The target is a SnoaL-like domain-containing protein from Pseudomonadota. Its binding site combines a helix bearing aromatic and basic side chains with neighbouring strands and loops.

Target sequence: MLKKSIVAFALFCALTPAVFAGNSENEQLNKKNVIDFYNKALNDKDFAAARPYLGDRYVQHNPMAKDGVAGFEQFIAFLKNKYPDSHSDIKQAFVDGDHVILHVEVTGREPGVTRAIIDIFRVDEQHKIVEHWDVTQNVPQKTASGNGMF

Starting minibinder: NELEKEAAKLIKKFRAMAAFIVDDALDYSGSDDDHGDDAADLAFATAKYMLEQYVRSQIPDDELKALVEDAVDEILDDMEKAIRKWYEEAR

The two are predicted to dock like this:
Amino acid sequence: MLKKSIVAFALFCALTPAVFAGNSENEQLNKKNVIDFYNKALNDKDFAAARPYLGDRYVQHNPMAKDGVAGFEQFIAFLKNKYPDSHSDIKQAFVDGDHVILHVEVTGREPGVTRAIIDIFRVDEQHKIVEHWDVTQNVPQKTASGNGMF
Amino acid sequence: NELEKEAAKLIKKFRAMAAFIVDDALDYSGSDDDHGDDAADLAFATAKYMLEQYVRSQIPDDELKALVEDAVDEILDDMEKAIRKWYEEAR
């Protein structure tokens, strides 16, 4: 009786690896592309190196940013000129299908300011980045939890 | 008296940060072709949001918040004046 149940568990575990591997490979590519793009754009401040990761459109939902690929180029140029030493440290990265979420710590812009950012990117079927949202909060010096924001 | 000294120190930090935020808003917007009233409104809304985030991040309790709130309102008014003056002169 007990020995037969063990065999049934082994057969269940063998059934679905190819289906999960296919979806995971697309998601891993999406996540890798967004991370690589983010580092080239925000850390290296190299729009030319970042441009191949973007589609023809870049729909921007940040209320403080200009729309499109041109608006993103303008922001990277501003950042390179005024805050060349700013750094975006990706603390966590998640992917679900064509959406990638980054949890980011930003330093080196305004003096003594640290930001916590959640960035959300959508990629198209060619794995190009075509849409962006974010929410940002300045990291307070003390938190009620005592655990900070990272 | 110690609380008042801490409040005065915070107000000085807020004023310095507000100057930084205005410079950033105008440097970013100054590369833009659009200098209409909507552009000025957006620049101030962005600057106000950024200053309010900074202020919130720096004040640990309600007693300090009460001591600085009039100064923060004055700083926000000064930011709006500076931004709108820039856009008026850019026309």

The binder's first helix lies against target F75, F78, K82 and P111, while its second runs past target M64 and the stretch from T136 to Q141. All structures and binding effects here are model predictions, and experiments might show otherwise.

## Mutant 1: S57->M

Binder S57, in helix 2, rests against target N138 and P140 and shares a backbone hydrogen bond with Q141. With methionine, computed binding drops sharply. The binder can no longer be placed reliably, suggesting too little room for a long side chain.

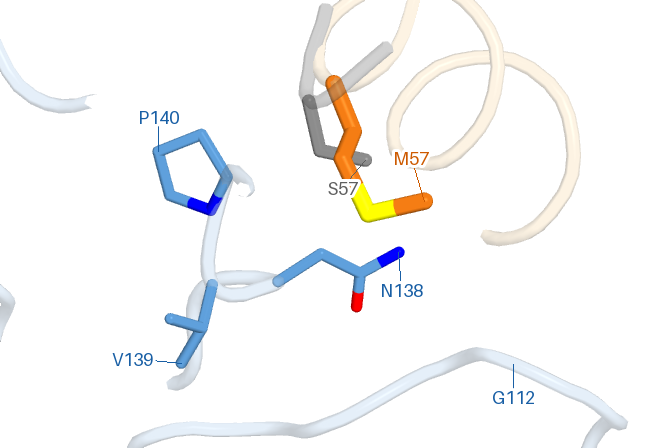
S57->M with target G112, N138, V139 and P140; the old side chain is gray, the new one orange and the target residues blue. Here and below, any dashes link polar atoms that lie close in one sampled model; the text follows the consensus of the predictions, so the two can differ.

## Mutant 2: S29->L + M50->H

S29 in helix 1 has no lasting target contact, and M50 in helix 2 only grazes target E110 and R115. The pair ranks higher and becomes the working design. L29 now leans on target K66, while H50 just brushes R115. Leucine covering the lysine's hydrocarbon stem is a plausible reason, though neither mutation is tested alone.

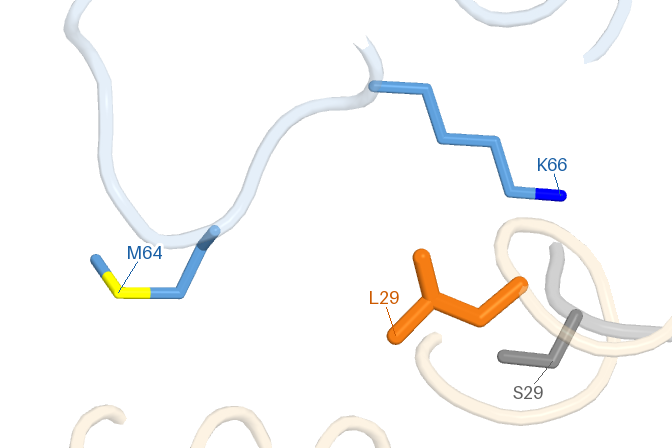
S29->L with target M64 and K66.

## Mutant 3: D34->L

D34 sits in the loop after helix 1, without a steady partner on the target. Computed binding is essentially unchanged. Leucine finds no partner either, and binder Y28 loses its backbone hydrogen bond to target Q74 at no evident cost. D34 stays.

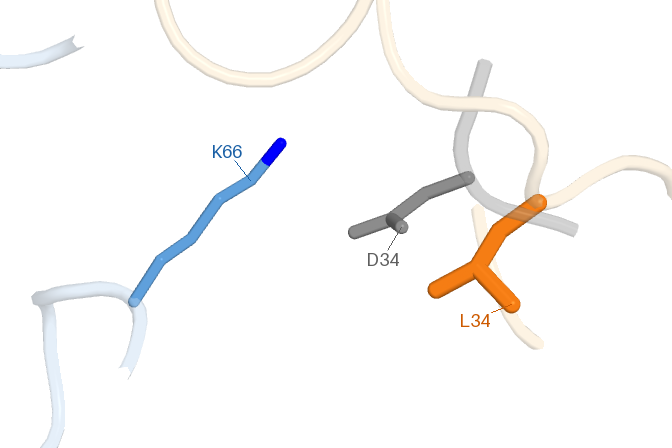
D34->L with target K66.

## Mutant 4: D32->P

In the same loop, D32 forms a salt bridge with target K66. The mutant ranks about level and is not kept. Proline makes no persistent contact, so this bridge appears dispensable.

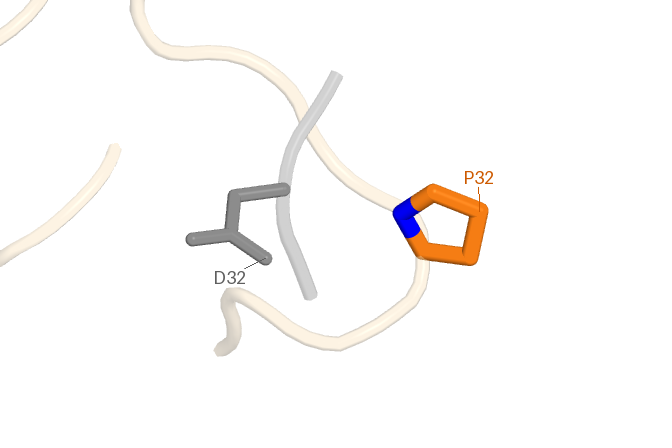
D32->P, with the old binder laid onto the new pose and no target residue close enough to draw.

## Mutant 5: D24->Y

D24 in helix 1 nestles against target F78, K82 and Y83, forming a salt bridge to K82 and a hydrogen bond to Y83, though the like-charged target E110 is close. Tyrosine is predicted to impair binding. It touches target M64, F75 and F78 and bonds to the M64 backbone, but the binder shifts, separating its F20 from target P111 and its L29 from K66. The new contacts apparently cannot replace the aspartate's polar ones.

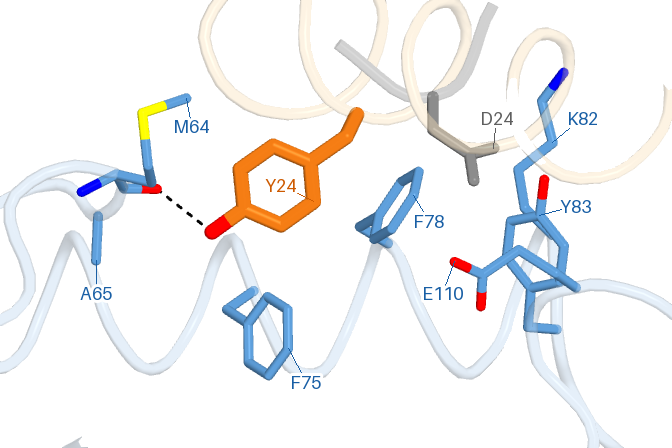
D24->Y with target M64, F75, F78, K82 and Y83.

## Mutant 6: A16->K

A16 in helix 1 has no regular contact with the target. Lysine leaves computed binding much as it was. The longer, charged side chain also engages nothing, and alanine is retained.

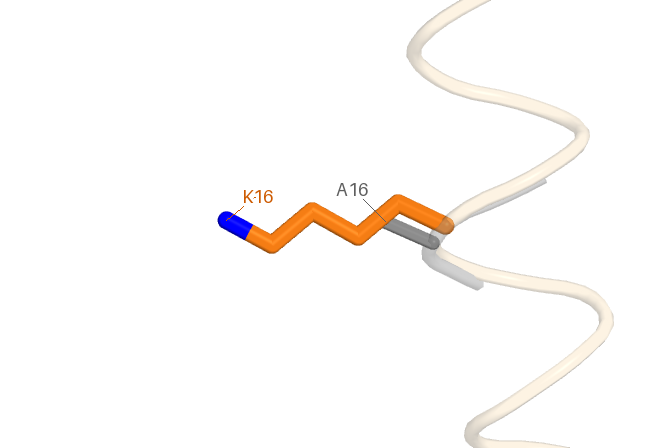
A16->K, with no target residue near enough to draw.

## Mutant 7: D24->L

Leucine replaces the aspartate that pairs with target K82 and Y83. The mutant ranks far lower, and its placement on the target becomes uncertain. Leucine is roughly aspartate's shape but offers neither charge nor side-chain hydrogen bonds, which suggests that these outweigh any repulsion from target E110.

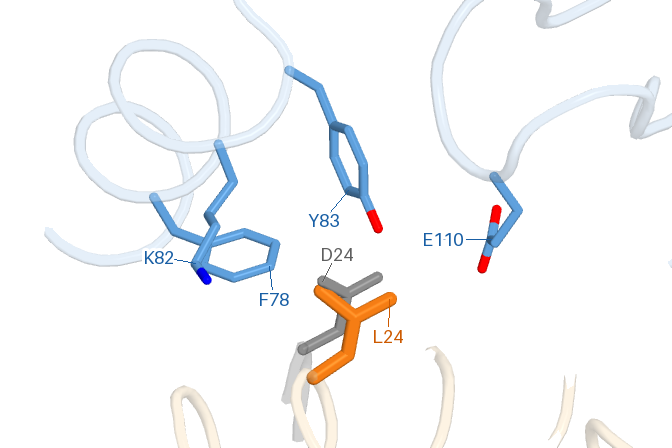
D24->L with target F78, K82, Y83 and E110.

## Mutant 8: Y28->E + D34->I

Y28 in helix 1 lies against target A65, Q74, F75 and F78 and hydrogen-bonds to the K66 backbone; D34 has no steady contact. Computed binding goes down. E28 still touches F75 and F78 but lacks that hydrogen bond, I34 remains unengaged, and the K66 salt bridge passes from binder D32 to D33. A carboxylate beside aromatic rings is the likelier culprit, though the two mutations are not separated.

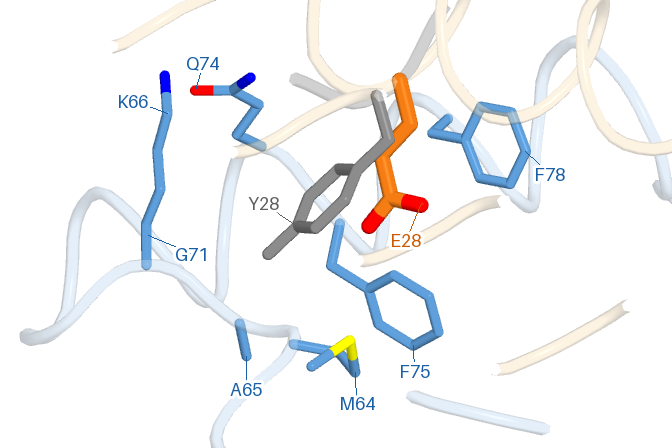
Y28->E with target A65, K66, Q74, F75 and F78.

## Mutant 9: L42->V

L42 in helix 2 just reaches target P63. Valine makes no appreciable difference to the ranking and is set aside. It falls short of the target, while binder Y28 switches its backbone hydrogen bond from target Q74 to K66. The P63 contact probably contributes little.

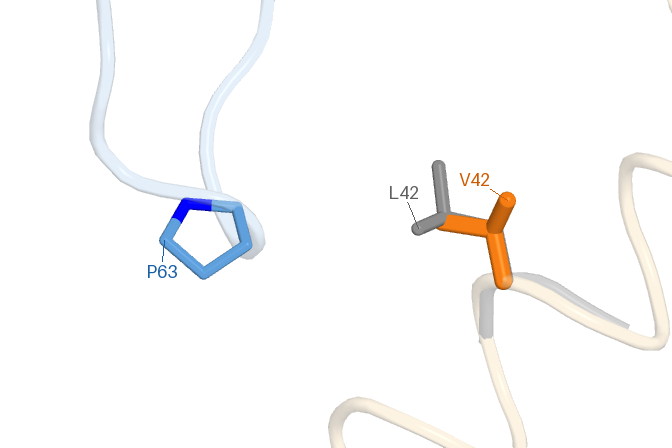
L42->V with target P63.

## Mutant 10: I59->S

I59, in the loop after helix 2, makes no sustained target contact. Serine is predicted to improve binding and joins the working design. It sits against target K142 and hydrogen-bonds to its backbone. A small polar residue seems to suit this loop, extending the bonds that binder S57 and Q58 make with target Q141.

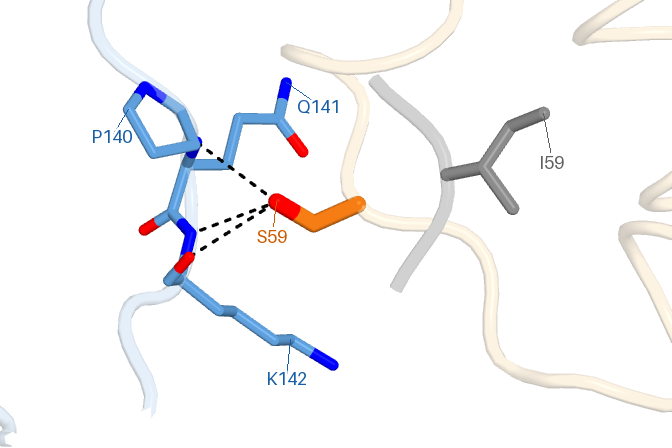
I59->S with target P140, Q141 and K142.

## Mutant 11: Y28->V

Binder Y28 covers target Q74, F75 and F78 and bonds to the K66 backbone. Computed binding falls steeply with valine. V28 retains only the F78 contact and its backbone bond to Q74, and a new bond from binder S31 to K66 does not compensate. Valine is probably too short to span this patch.

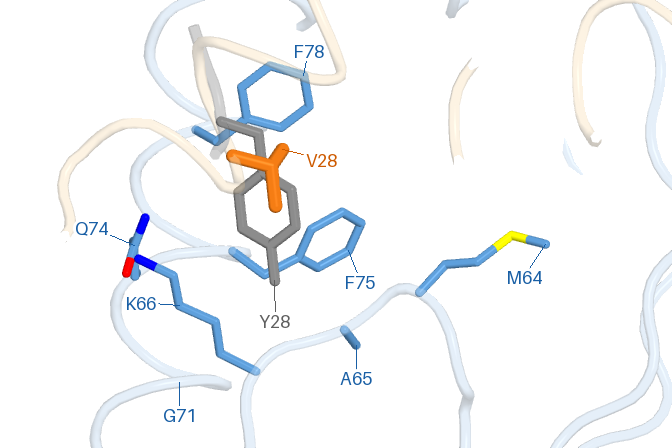
Y28->V with target K66, Q74, F75 and F78.

## Mutant 12: F20->M + Q53->L

F20 in helix 1 rests on target P111; Q53 in helix 2 touches target N138 and bonds to its backbone. The pair ranks about the same and is not carried forward. Both new side chains keep those neighbours, but the N138 hydrogen bond goes, as does the one from binder Y49 to target T136. Binder D32 gains a bond to target Q74, so gains and losses may cancel.

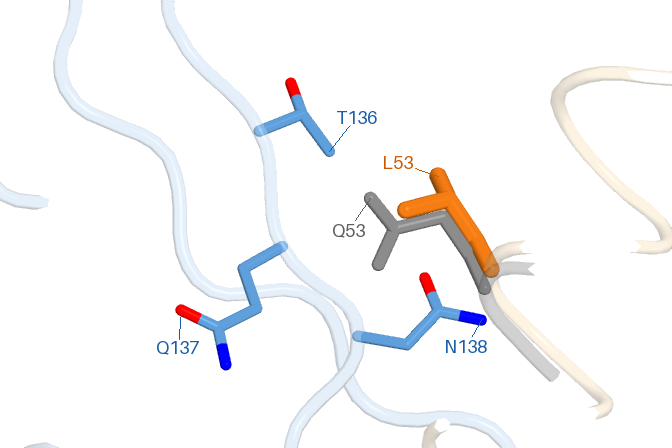
Q53->L with target T136, Q137 and N138.

## Mutant 13: L42->F

Phenylalanine replaces the leucine that skims target P63. Computed binding holds steady, and L42 stays. The ring reaches target M64, A65 and K66, while binder D32 loses its packing against K66. Extra contact at this edge seems to bring no net benefit.

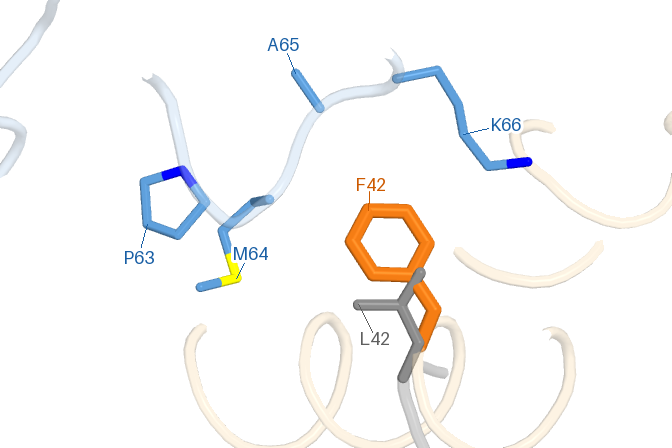
L42->F with target P63, M64, A65 and K66.

## Mutant 14: F20->I

Binder F20, lying on target P111, now changes alone. Computed binding goes up, and isoleucine enters the working design. It keeps the P111 contact, and binder D32 gains a hydrogen bond to target Q74. A compact branched side chain may fit the proline better, though the contacts do not settle this.

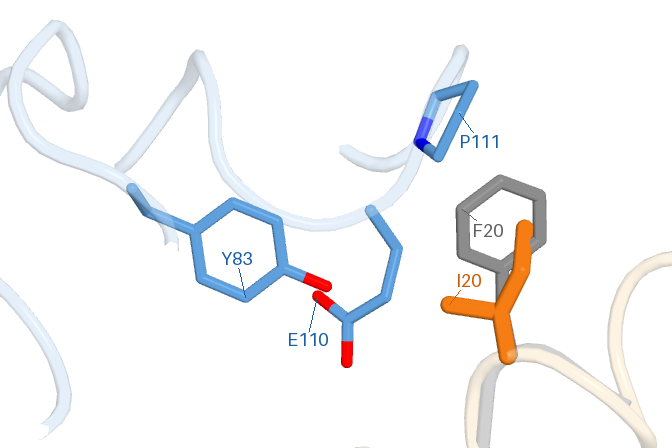
F20->I with target Y83, E110 and P111.

## Mutant 15: D23->W

In the working design, D23 of helix 1 forms a salt bridge with target K82. Tryptophan is predicted to impair binding severely. No dependable arrangement of the complex emerges; lost charge, added bulk or both could be responsible.

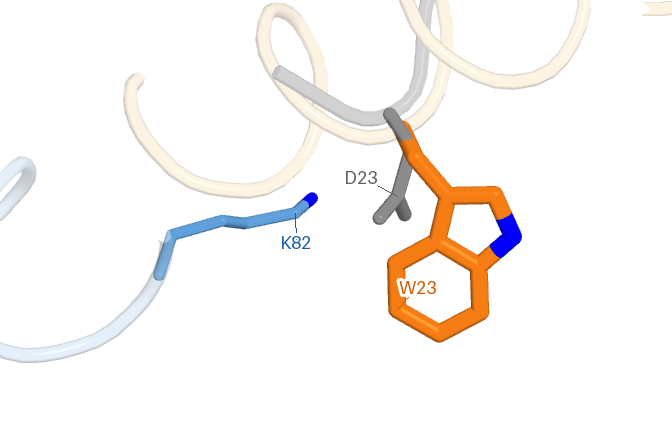
D23->W with target K82, the mutant laid onto the earlier design's pose.

## Mutant 16: D24->P

Binder D24 still touches target F78 and holds K82 and Y83 through polar bonds. Proline ranks much lower. It stays against F78 and Y83 but loses those bonds, while binder Y28 and S31 lose hydrogen bonds to target Q74, and D32 its bridge to K66. Besides removing the carboxylate, proline may distort the helix.

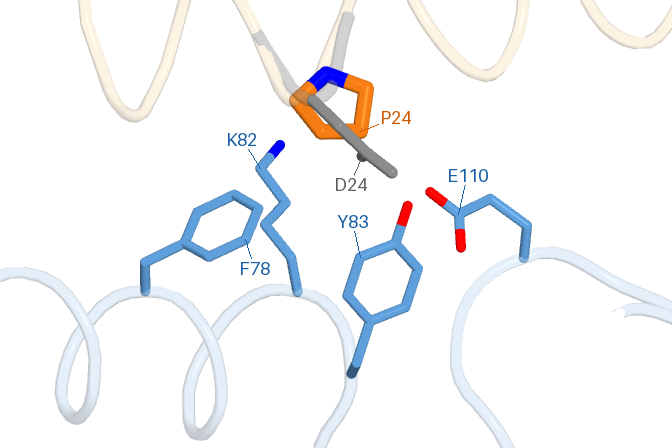
D24->P with target F78, K82, Y83 and E110.

## Mutant 17: I20->W

Binder I20 sits against target P111. With tryptophan, computed binding goes down. The indole keeps P111, reaches target E110 and hydrogen-bonds to Y83, but binder S59 loses its bond to the target Q141 backbone. Its bulk may disturb the seating of the binder elsewhere.

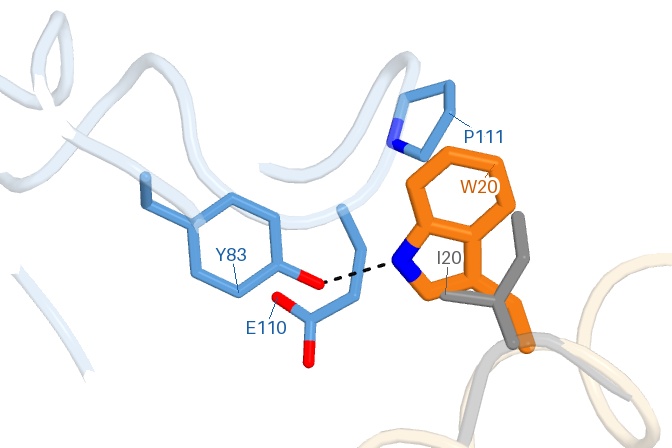
I20->W with target Y83, E110 and P111.

## Mutant 18: Y28->F + S59->Y

Binder Y28 lies over target F75 and F78 and bonds to the K66 backbone, while S59 bonds to the backbone of target Q141 and K142. Together the mutations rank lower. F28 preserves most ring contacts and bonds to K66 through its own backbone, but lacks the hydroxyl; Y59 has no stable contact. Either loss could explain the result.

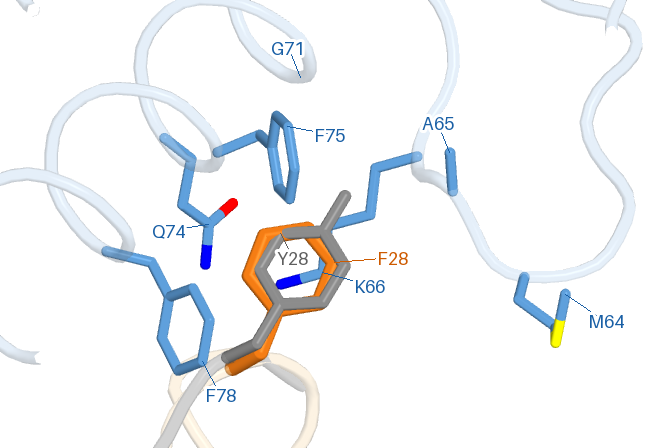
Y28->F with target A65, K66, Q74, F75 and F78.

## The final design

The best design carries F20->I + S29->L + M50->H + I59->S. Its computed binding is far better than the start's, and its interface is confidently predicted.

Final sequence: NELEKEAAKLIKKFRAMAAIIVDDALDYLGSDDDHGDDAADLAFATAKYHLEQYVRSQSPDDELKALVEDAVDEILDDMEKAIRKWYEEAR

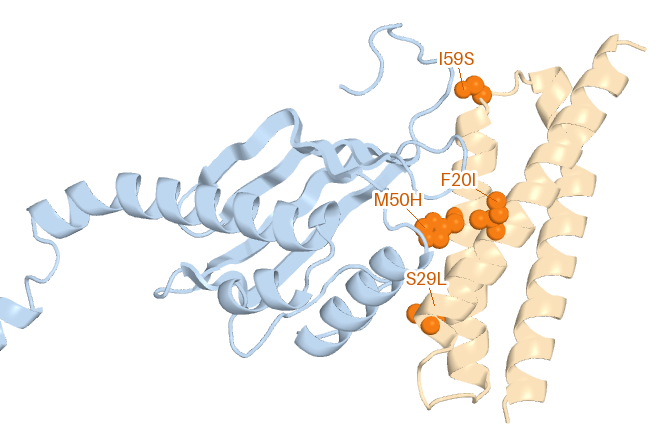
The final complex, with the target pale blue, the binder pale orange and side chains that differ from the start as orange spheres.

## What this target wants

The predictions favor a first helix with aspartates at 23 and 24 facing target K82, with D24 also bonding to Y83, and a tyrosine at 28 that covers target F75 and F78 while reaching the K66 backbone. They prefer a compact hydrophobe at binder position 20 against target P111, and small polar residues at 57 and 59 along the target loop ending at K142. Binder L29 and H50 are supported only as a pair. Binder D27, T46, Y49 and Y54 also line the interface but are untested.

The substitutions tried at binder positions 16, 32, 34 and 42 offer no predicted gain. The predictions argue against replacing the acids at 23 and 24 with uncharged hydrophobic residues, removing the ring at 28, and placing tryptophan at 20 or a long side chain at 57.